User: The target is the flagellar secretion chaperone FliS.

Target sequence: MFTARAGIAQYQQVGNQSVTYADPWQLIGMLFDGALDRVAQARHAMQIGQIAVKGERIGKAISILEGLRGSLNHELDPQFAGNLDALYEYMQRRLLEASLHNAEQALDEVARLLRELKSGWDAIPQEARDVGRHQAEQRGTHD

Starting binder: DEDEDETEDEREERRRARRTVRFFLHFVRAAKRIAKEDPLAARIVAFVIGAYKEEVRELLRTDPKLRRLVKRVFREARKAHEEELRQ

Predicted complex (target, then binder):
Amino acid sequence: MFTARAGIAQYQQVGNQSVTYADPWQLIGMLFDGALDRVAQARHAMQIGQIAVKGERIGKAISILEGLRGSLNHELDPQFAGNLDALYEYMQRRLLEASLHNAEQALDEVARLLRELKSGWDAIPQEARDVGRHQAEQRGTHD
Amino acid sequence: DEDEDETEDEREERRRARRTVRFFLHFVRAAKRIAKEDPLAARIVAFVIGAYKEEVRELLRTDPKLRRLVKRVFREARKAHEEELRQ
Repeated sequence: MFTARAGIAQYQQVGNQSVTYADPWQLIGMLFDGALDRVAQARHAMQIGQIAVKGERIGKAISILEGLRGSLNHELDPQFAGNLDALYEYMQRRLLEASLHNAEQALDEVARLLRELKSGWDAIPQEARDVGRHQAEQRGTHD
Repeated sequence: DEDEDETEDEREERRRARRTVRFFLHFVRAAKRIAKEDPLAARIVAFVIGAYKEEVRELLRTDPKLRRLVKRVFREARKAHEEELRQ
């Protein structure tokens, strides 16, 4: 199904049991981290004049955001999902501006927004995310 | 870089982006608080972001408790967000 294919496909290529070990919660967090990594790498490439590397890293970040957009569930609360979609789209436009104009501030803004989203995503205890593994002792959950 | 002098439309888009992130954080906090009573509330965050999309469609059709839980989490998130905006 799994319209986040552009951003998740490589994680699902782990043999014939990718569905069994893939934690969708963990996969989304990895997409946030992947986008953050590419933005940081693009920022560095921009500072040292590596134009081709900058463009490639920004393109990757845009692709990851497209995967996040495609994965959104609009059925639970269409307004909130639409707002998240617009947020991701805003980030994609800022990334393009950064690439076209060497705008470091646009990269920094996208990184800040992604870090805030990631911090919220990581704040949920692990045992709550793994419903099938919900034991009486919750293994000292972390945020 | 000569475009760093933002238009009003661009400022509005930035404000909307910030409000969306802040609402997301309130949404996560509400889900986390309610999860102390019903752990399924924590998974609602993943449901919105797109994890478990197929399971969510089926559960919403067949589980009125899930539908009420979703409404509760969003209501609490909206309340907290509106309180923040009044400051």

Expert: All structures and outcomes here are computed predictions, untested by experiment.

User: The first design carries the binder mutations Asp1Gln and Val28Trp. Asp1 has no steady contact, while Val28 rests on the target's Gly120 and Ile124. Does binding get worse or better?

Expert: Much worse, the prediction says. Trp28 adds the target's Trp25 and Trp121, but binder residues Thr20, Phe24 and Val56 each lose a contact. The large ring probably props the surfaces apart.

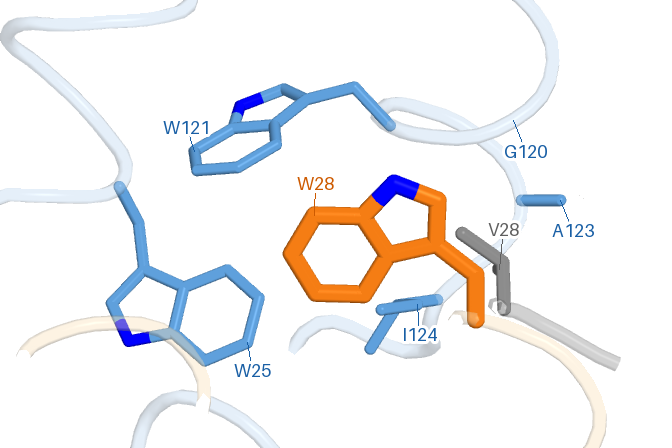
Val28Trp near the target's Trp25, Gly120 and Trp121, with the old side chain gray, the new one orange and target residues blue. Each close-up shows one of several predicted models, with close polar atoms joined by dashes; the discussion ignores those that don't recur across predictions.

User: Phe27 touches the target's Phe80. Val48 touches its Leu76 and Phe80 and forms a backbone hydrogen bond with its Asn73. Is Phe27Leu with Val48Asn a worse binder than the parent sequence?

Expert: Yes, it is predicted to bind far worse. Leu27 keeps Phe80, but Asn48 retains only Leu76 and the binder shifts. A polar amide may suit this hydrophobic patch poorly.

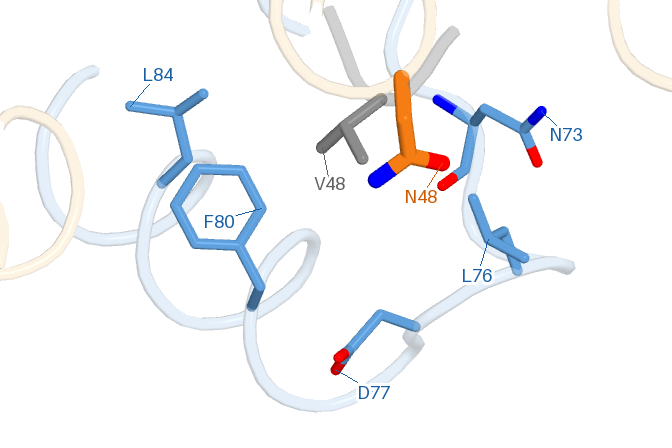
Val48Asn beside the target's Asn73, Leu76 and Phe80.

User: Do Glu4Arg and Phe24Leu push affinity up or down? Glu4 has no steady partner, and Phe24 lies against the target's Phe80, Leu117 and Gly120.

Expert: Sharply down, as modelled. Leu24 reaches only Phe80, which the binder's Phe27 loses. Leucine seems too small to fill this space.

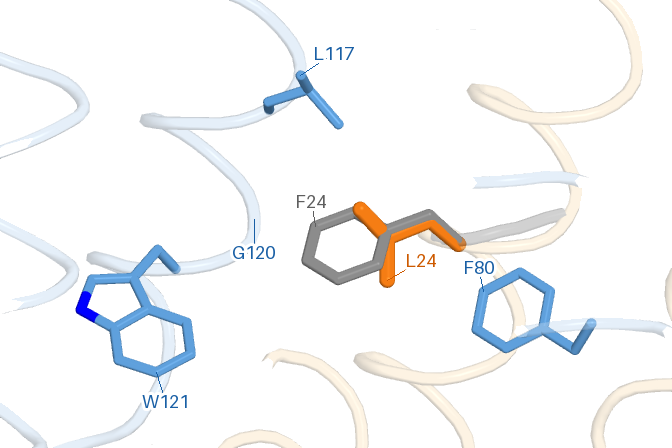
Phe24Leu among the target's Phe80, Leu117 and Gly120.

User: Leu66 makes no steady contact, and Phe74 meets the target's Asp77 and Phe80. Is Leu66Phe with Phe74Ile worth synthesizing for tighter binding?

Expert: Likely yes: predicted binding improves, and this becomes the parent sequence. Ile74 keeps only Asp77 and Phe66 gains no steady partner, so the contacts don't explain it.

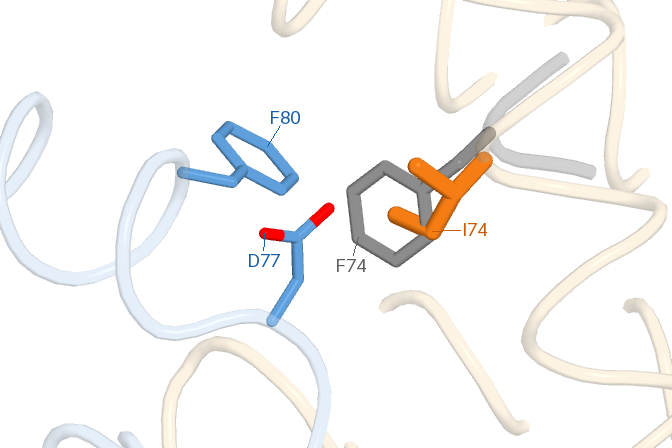
Phe74Ile beside the target's Asp77 and Phe80.

User: Arg43 touches the target's Gly132, and Tyr52 its Pro24. Is binding better or worse with Arg43Asp and Tyr52Ile?

Expert: Far worse, most likely. Both contacts disappear, as does the hydrogen bond from the binder's Lys32 to the target's Ala123 backbone. Losing the ring against proline could matter, but either mutation may be responsible.

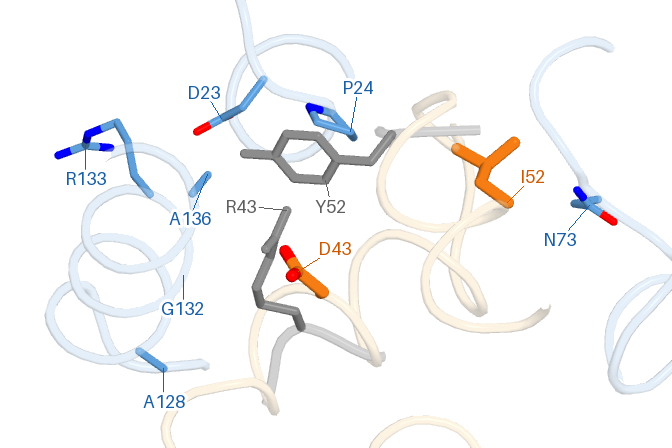
Arg43Asp and Tyr52Ile near the target's Pro24 and Gly132.

User: In the current parent, Asp1 touches the target's Gln105, and Arg57 forms a salt bridge with its Glu75. Do Asp1Trp and Arg57Lys make a worse binder?

Expert: No, predicted binding is about the same. Trp1 has no steady contact, and Lys57 touches Glu75 without the bridge. Neither original interaction appears essential.

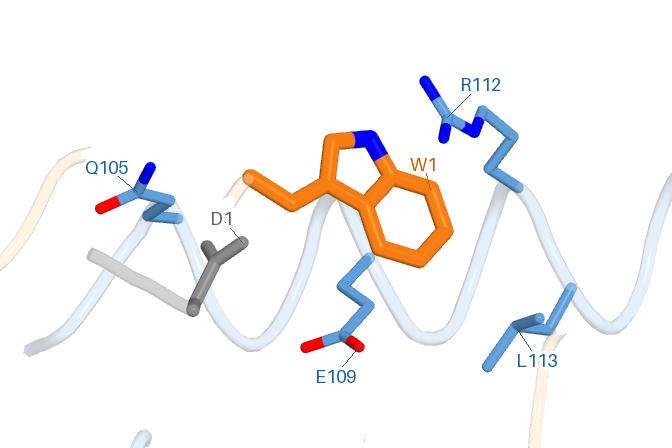
Asp1Trp near the target's Gln105 and Glu109, with the old binder laid onto the new pose.

User: Which way do Phe24Leu, Glu55Asp and Ile74Val move affinity? Phe24 contacts the target's Phe80, Leu117 and Gly120, Glu55 grazes its Ala136, and Ile74 meets its Asp77.

Expert: Well down, by the prediction. Leu24 loses Gly120, Val74 only brushes Asp77, and Asp55 changes little. Both designs with Leu24 fare badly, which suggests the aromatic ring matters, though neither isolates it.

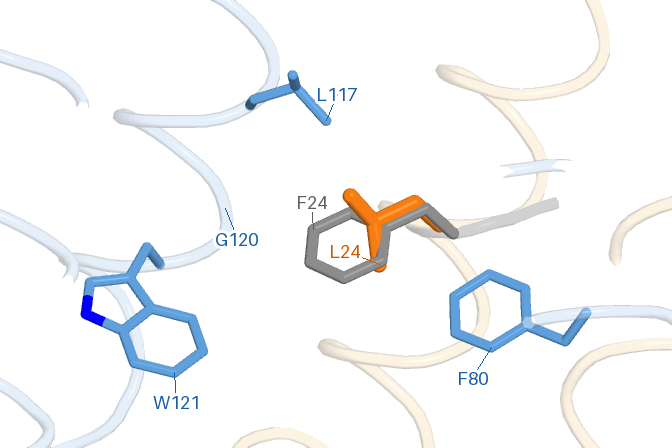
Phe24Leu facing the target's Phe80, Leu117 and Gly120.

User: Glu2 has no steady contact, and Ala17 touches the target's Tyr90. Ile49 sits against its Ile28 and Trp121, with a backbone hydrogen bond to its Ser71. Is a design with Glu2Phe, Ala17Val and Ile49Ser worth making?

Expert: Probably not, as computed binding looks unchanged. Ser49 gives up Ile28 but keeps the rest, Val17 adds the target's Leu87, and Phe2 skims its Gln105. Gains and losses may cancel.

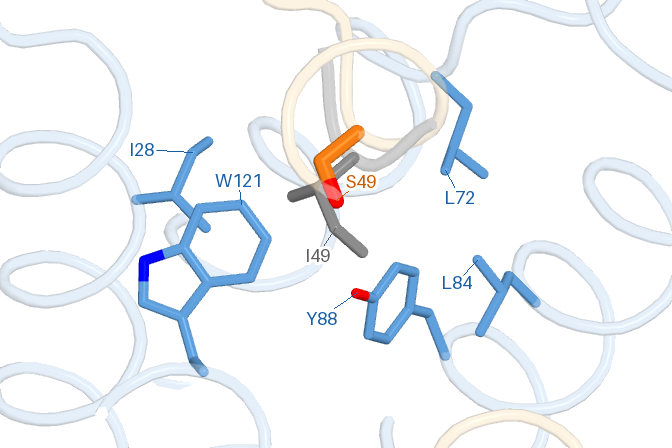
Ile49Ser near the target's Ile28 and Trp121.

User: Asp1 touches the target's Gln105, and Lys53 hydrogen-bonds to its Leu72 backbone. Does binding improve or worsen with Asp1Leu and Lys53Phe?

Expert: It is predicted to worsen greatly, and no reliable pose emerges from which to read contacts. Since position 1 tolerates tryptophan, I suspect the bulky, nonpolar Phe53 beside the target's backbone.

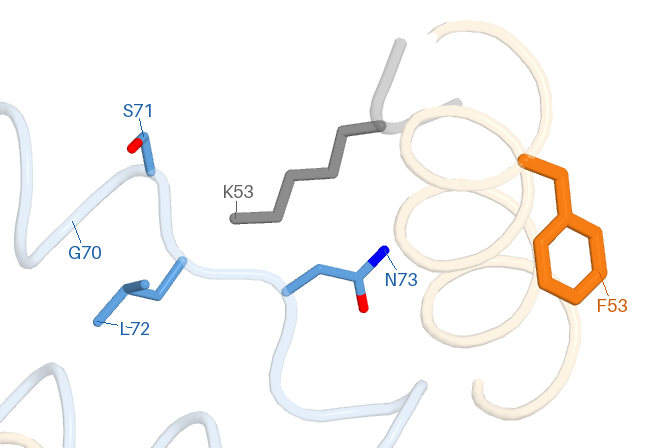
Lys53Phe by the target's Ser71, Leu72 and Asn73, with the variant laid onto the earlier design's pose.

User: Glu13 touches the target's Tyr90 and forms a salt bridge with its Arg93, while Lys53 has that bond to Leu72. Is Glu13Asp with Lys53His worse than the parent sequence?

Expert: No, it is expected to bind similarly. Asp13 preserves both interactions, and His53 has no steady partner. The hydrogen bond thus looks dispensable, so its loss alone would not explain the Phe53 design.

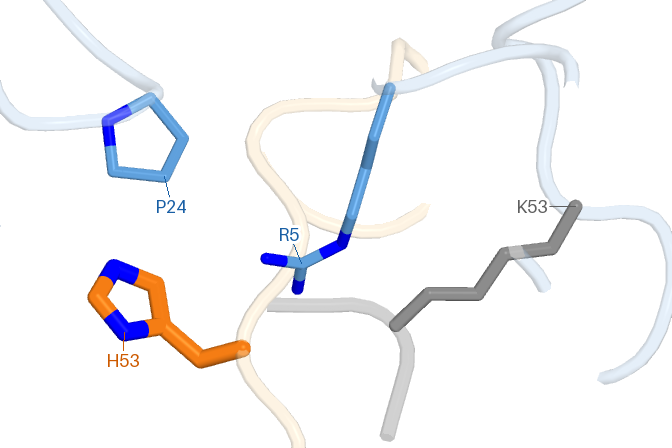
Lys53His with the target's Arg5 and Pro24, the old binder laid onto the new pose.

User: Phe47 touches the target's Leu76. Val48 meets its Leu76 and Phe80 and bonds to its Asn73 backbone. Do Phe47Leu and Val48Arg raise or lower affinity?

Expert: They lower predicted affinity greatly. Arg48 gains a salt bridge with the target's Asp77 but loses the backbone bond, as Asn48 does. Leu47 only grazes Asn73, and the binder's Phe27 leaves Phe80. Compact, nonpolar valine probably fits better.

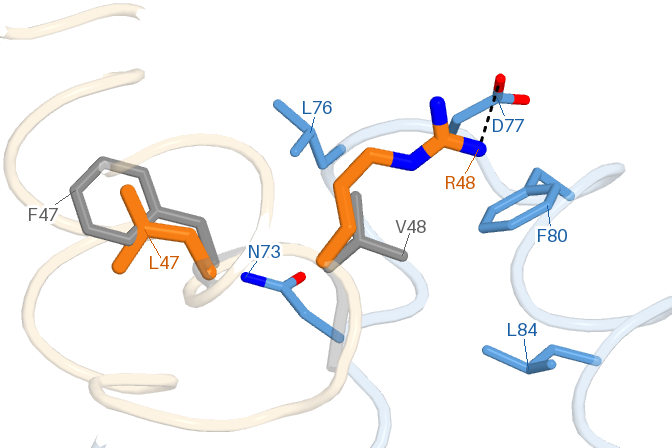
Val48Arg and Phe47Leu near the target's Asn73, Leu76, Asp77 and Phe80.

User: Ala42 touches the target's Ala128, and Arg43 its Gly132. Is Ala42Pro with Arg43Val worth synthesizing?

Expert: Likely yes: modelled binding improves, making this the new parent sequence. Pro42 settles against the target's Trp25 and Ile124, while Val43 has no steady contact. Proline may supply nonpolar packing and steady the binder's second helix, though the two mutations' effects can't be separated.

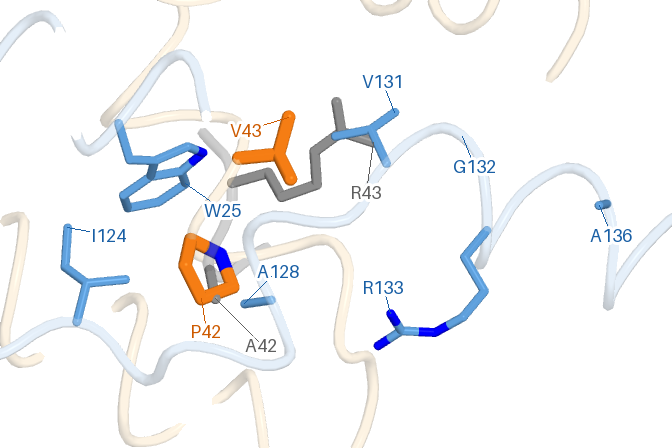
Ala42Pro and Arg43Val near the target's Trp25, Ile124, Ala128 and Gly132.

User: Ile49 contacts the target's Ile28 and Trp121, Val56 nothing steadily, and Ile74 the target's Asp77. Is binding worse or better with Ile49Leu, Val56Ala and Ile74Phe?

Expert: Better, most likely, and this becomes the parent sequence. Leu49 adds the target's Phe32 and a backbone bond to its Ser71, Phe74 regains its Phe80, and Ala56 brushes its Asn73 and Leu76. Fuller hydrophobic packing plausibly helps, but no single mutation can take the credit.

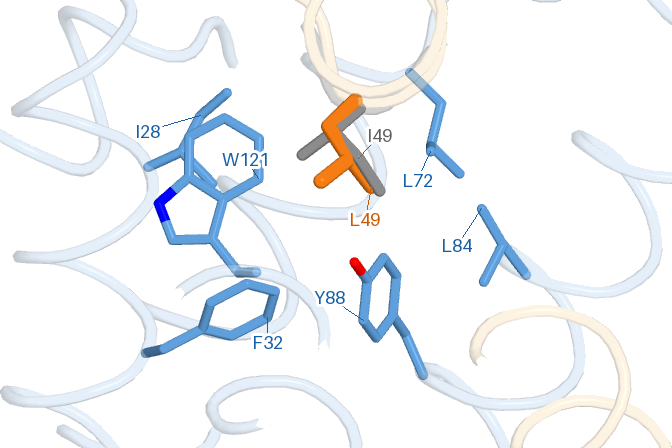
Ile49Leu among the target's Ile28, Phe32 and Trp121.

User: Phe47 rests on the target's Leu76, and Leu49 on its Ile28, Phe32 and Trp121. Do Phe47Met and Leu49Met weaken binding?

Expert: No, the prediction is about level. Met49 reproduces leucine's contacts, as might be expected of a similarly sized hydrophobic residue. Met47 only skims the target's Asn73 and Leu76, apparently at little cost.

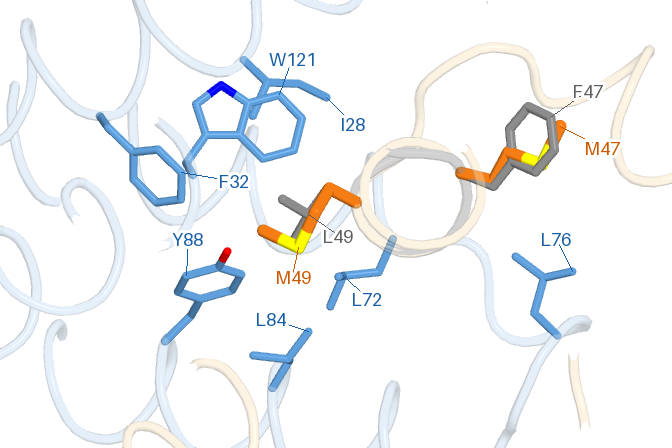
Leu49Met and Phe47Met near the target's Ile28, Phe32, Leu76 and Trp121.

User: Ala17 touches the target's Tyr90, Leu49 occupies that same pocket, and Phe74 meets the target's Asp77 and Phe80. Do Ala17Pro, Leu49Tyr and Phe74Lys send affinity up or down?

Expert: Down, as computed. Tyr49 reaches further, hydrogen-bonding to the target's Tyr88, and Lys74 trades Phe80 for a salt bridge with Asp77. Pro17 adds the target's Leu113, but the binder's Arg14 loses its bridge to the target's Glu109. Proline may distort the first helix, or tyrosine may crowd the pocket.

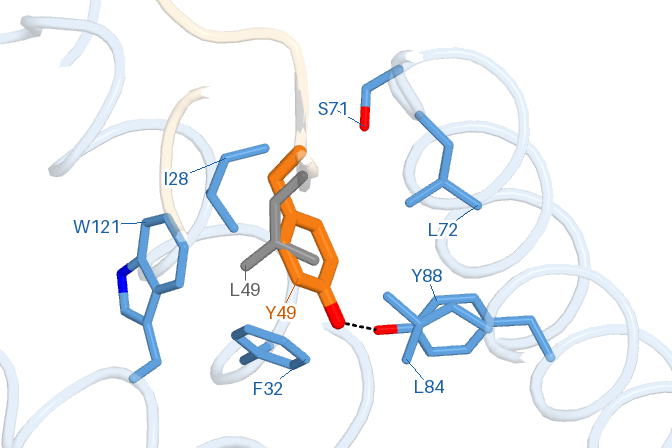
Leu49Tyr among the target's Ile28, Phe32, Tyr88 and Trp121.

User: Glu13 contacts the target's Tyr90 and Arg93, Leu40 grazes its Val131 and Gln135, and Lys53 now bonds to its Gly70, Ser71 and Leu72 backbone. Is a design with Glu13Ser, Leu40Met and Lys53Arg worth making?

Expert: Probably not, since predicted binding stays about the same. Ser13 loses the Arg93 salt bridge, Met40 sits more firmly on Val131 and Gln135, and Arg53 keeps the bonds to Ser71 and Leu72. These changes may be minor or offsetting.

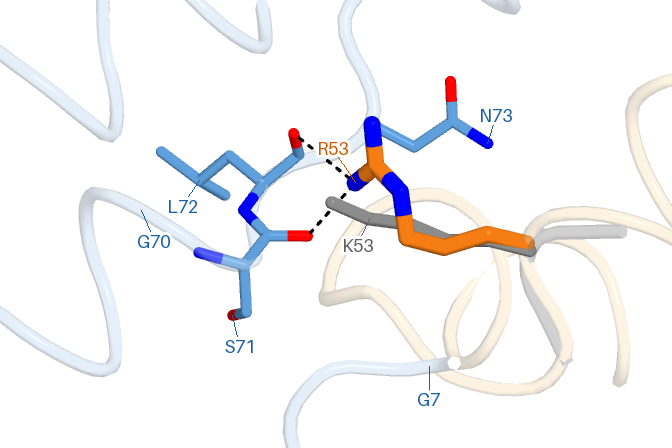
Lys53Arg beside the target's Gly70, Ser71 and Leu72.

User: Which design is best overall, and what does this target want?

Expert: The best carries Ala42Pro, Arg43Val, Ile49Leu, Val56Ala and Leu66Phe, with Phe74 restored. Its modelled interface is confident, and it is predicted to bind far better than the starting design.

Final binder: DEDEDETEDEREERRRARRTVRFFLHFVRAAKRIAKEDPLAPVIVAFVLGAYKEEARELLRTDPKFRRLVKRVFREARKAHEEELRQ

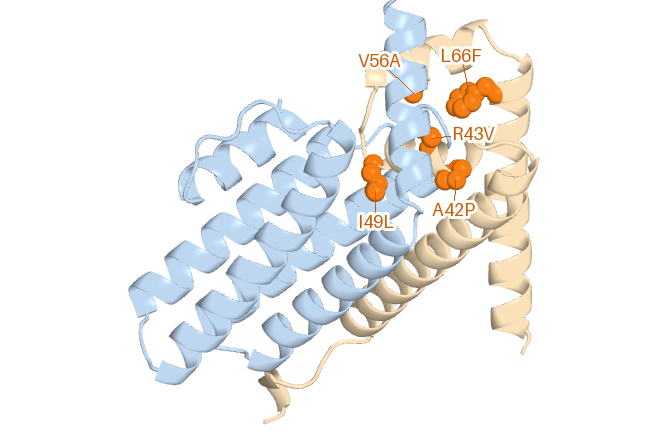
The final complex, with the target pale blue, the binder pale orange and side chains differing from the start as orange spheres.

The predictions favor closely fitted hydrophobic side chains, though every design combines mutations, so individual preferences are inferences. The binder's Phe24, Phe27 and Val48 gather around the target's Phe80, with Val48 also bonding to its Asn73 backbone. Position 28 seems to need something small against the target's Gly120. Leucine or methionine at 49 suits the target's pocket of Ile28, Phe32 and Trp121, although serine is tolerated in one combination. Pro42 with Val43 is favored near the target's Trp25 and Ala128, and Tyr52 is worth keeping against its Pro24.

Binder positions 13 and 57 appear to manage without their salt bridges, and 53 accepts lysine, arginine or histidine. The predictions argue against shrinking Phe24, adding bulk at 28, putting polar or charged residues at 48 or phenylalanine at 53, and pursuing extra contacts at the expense of the existing fit.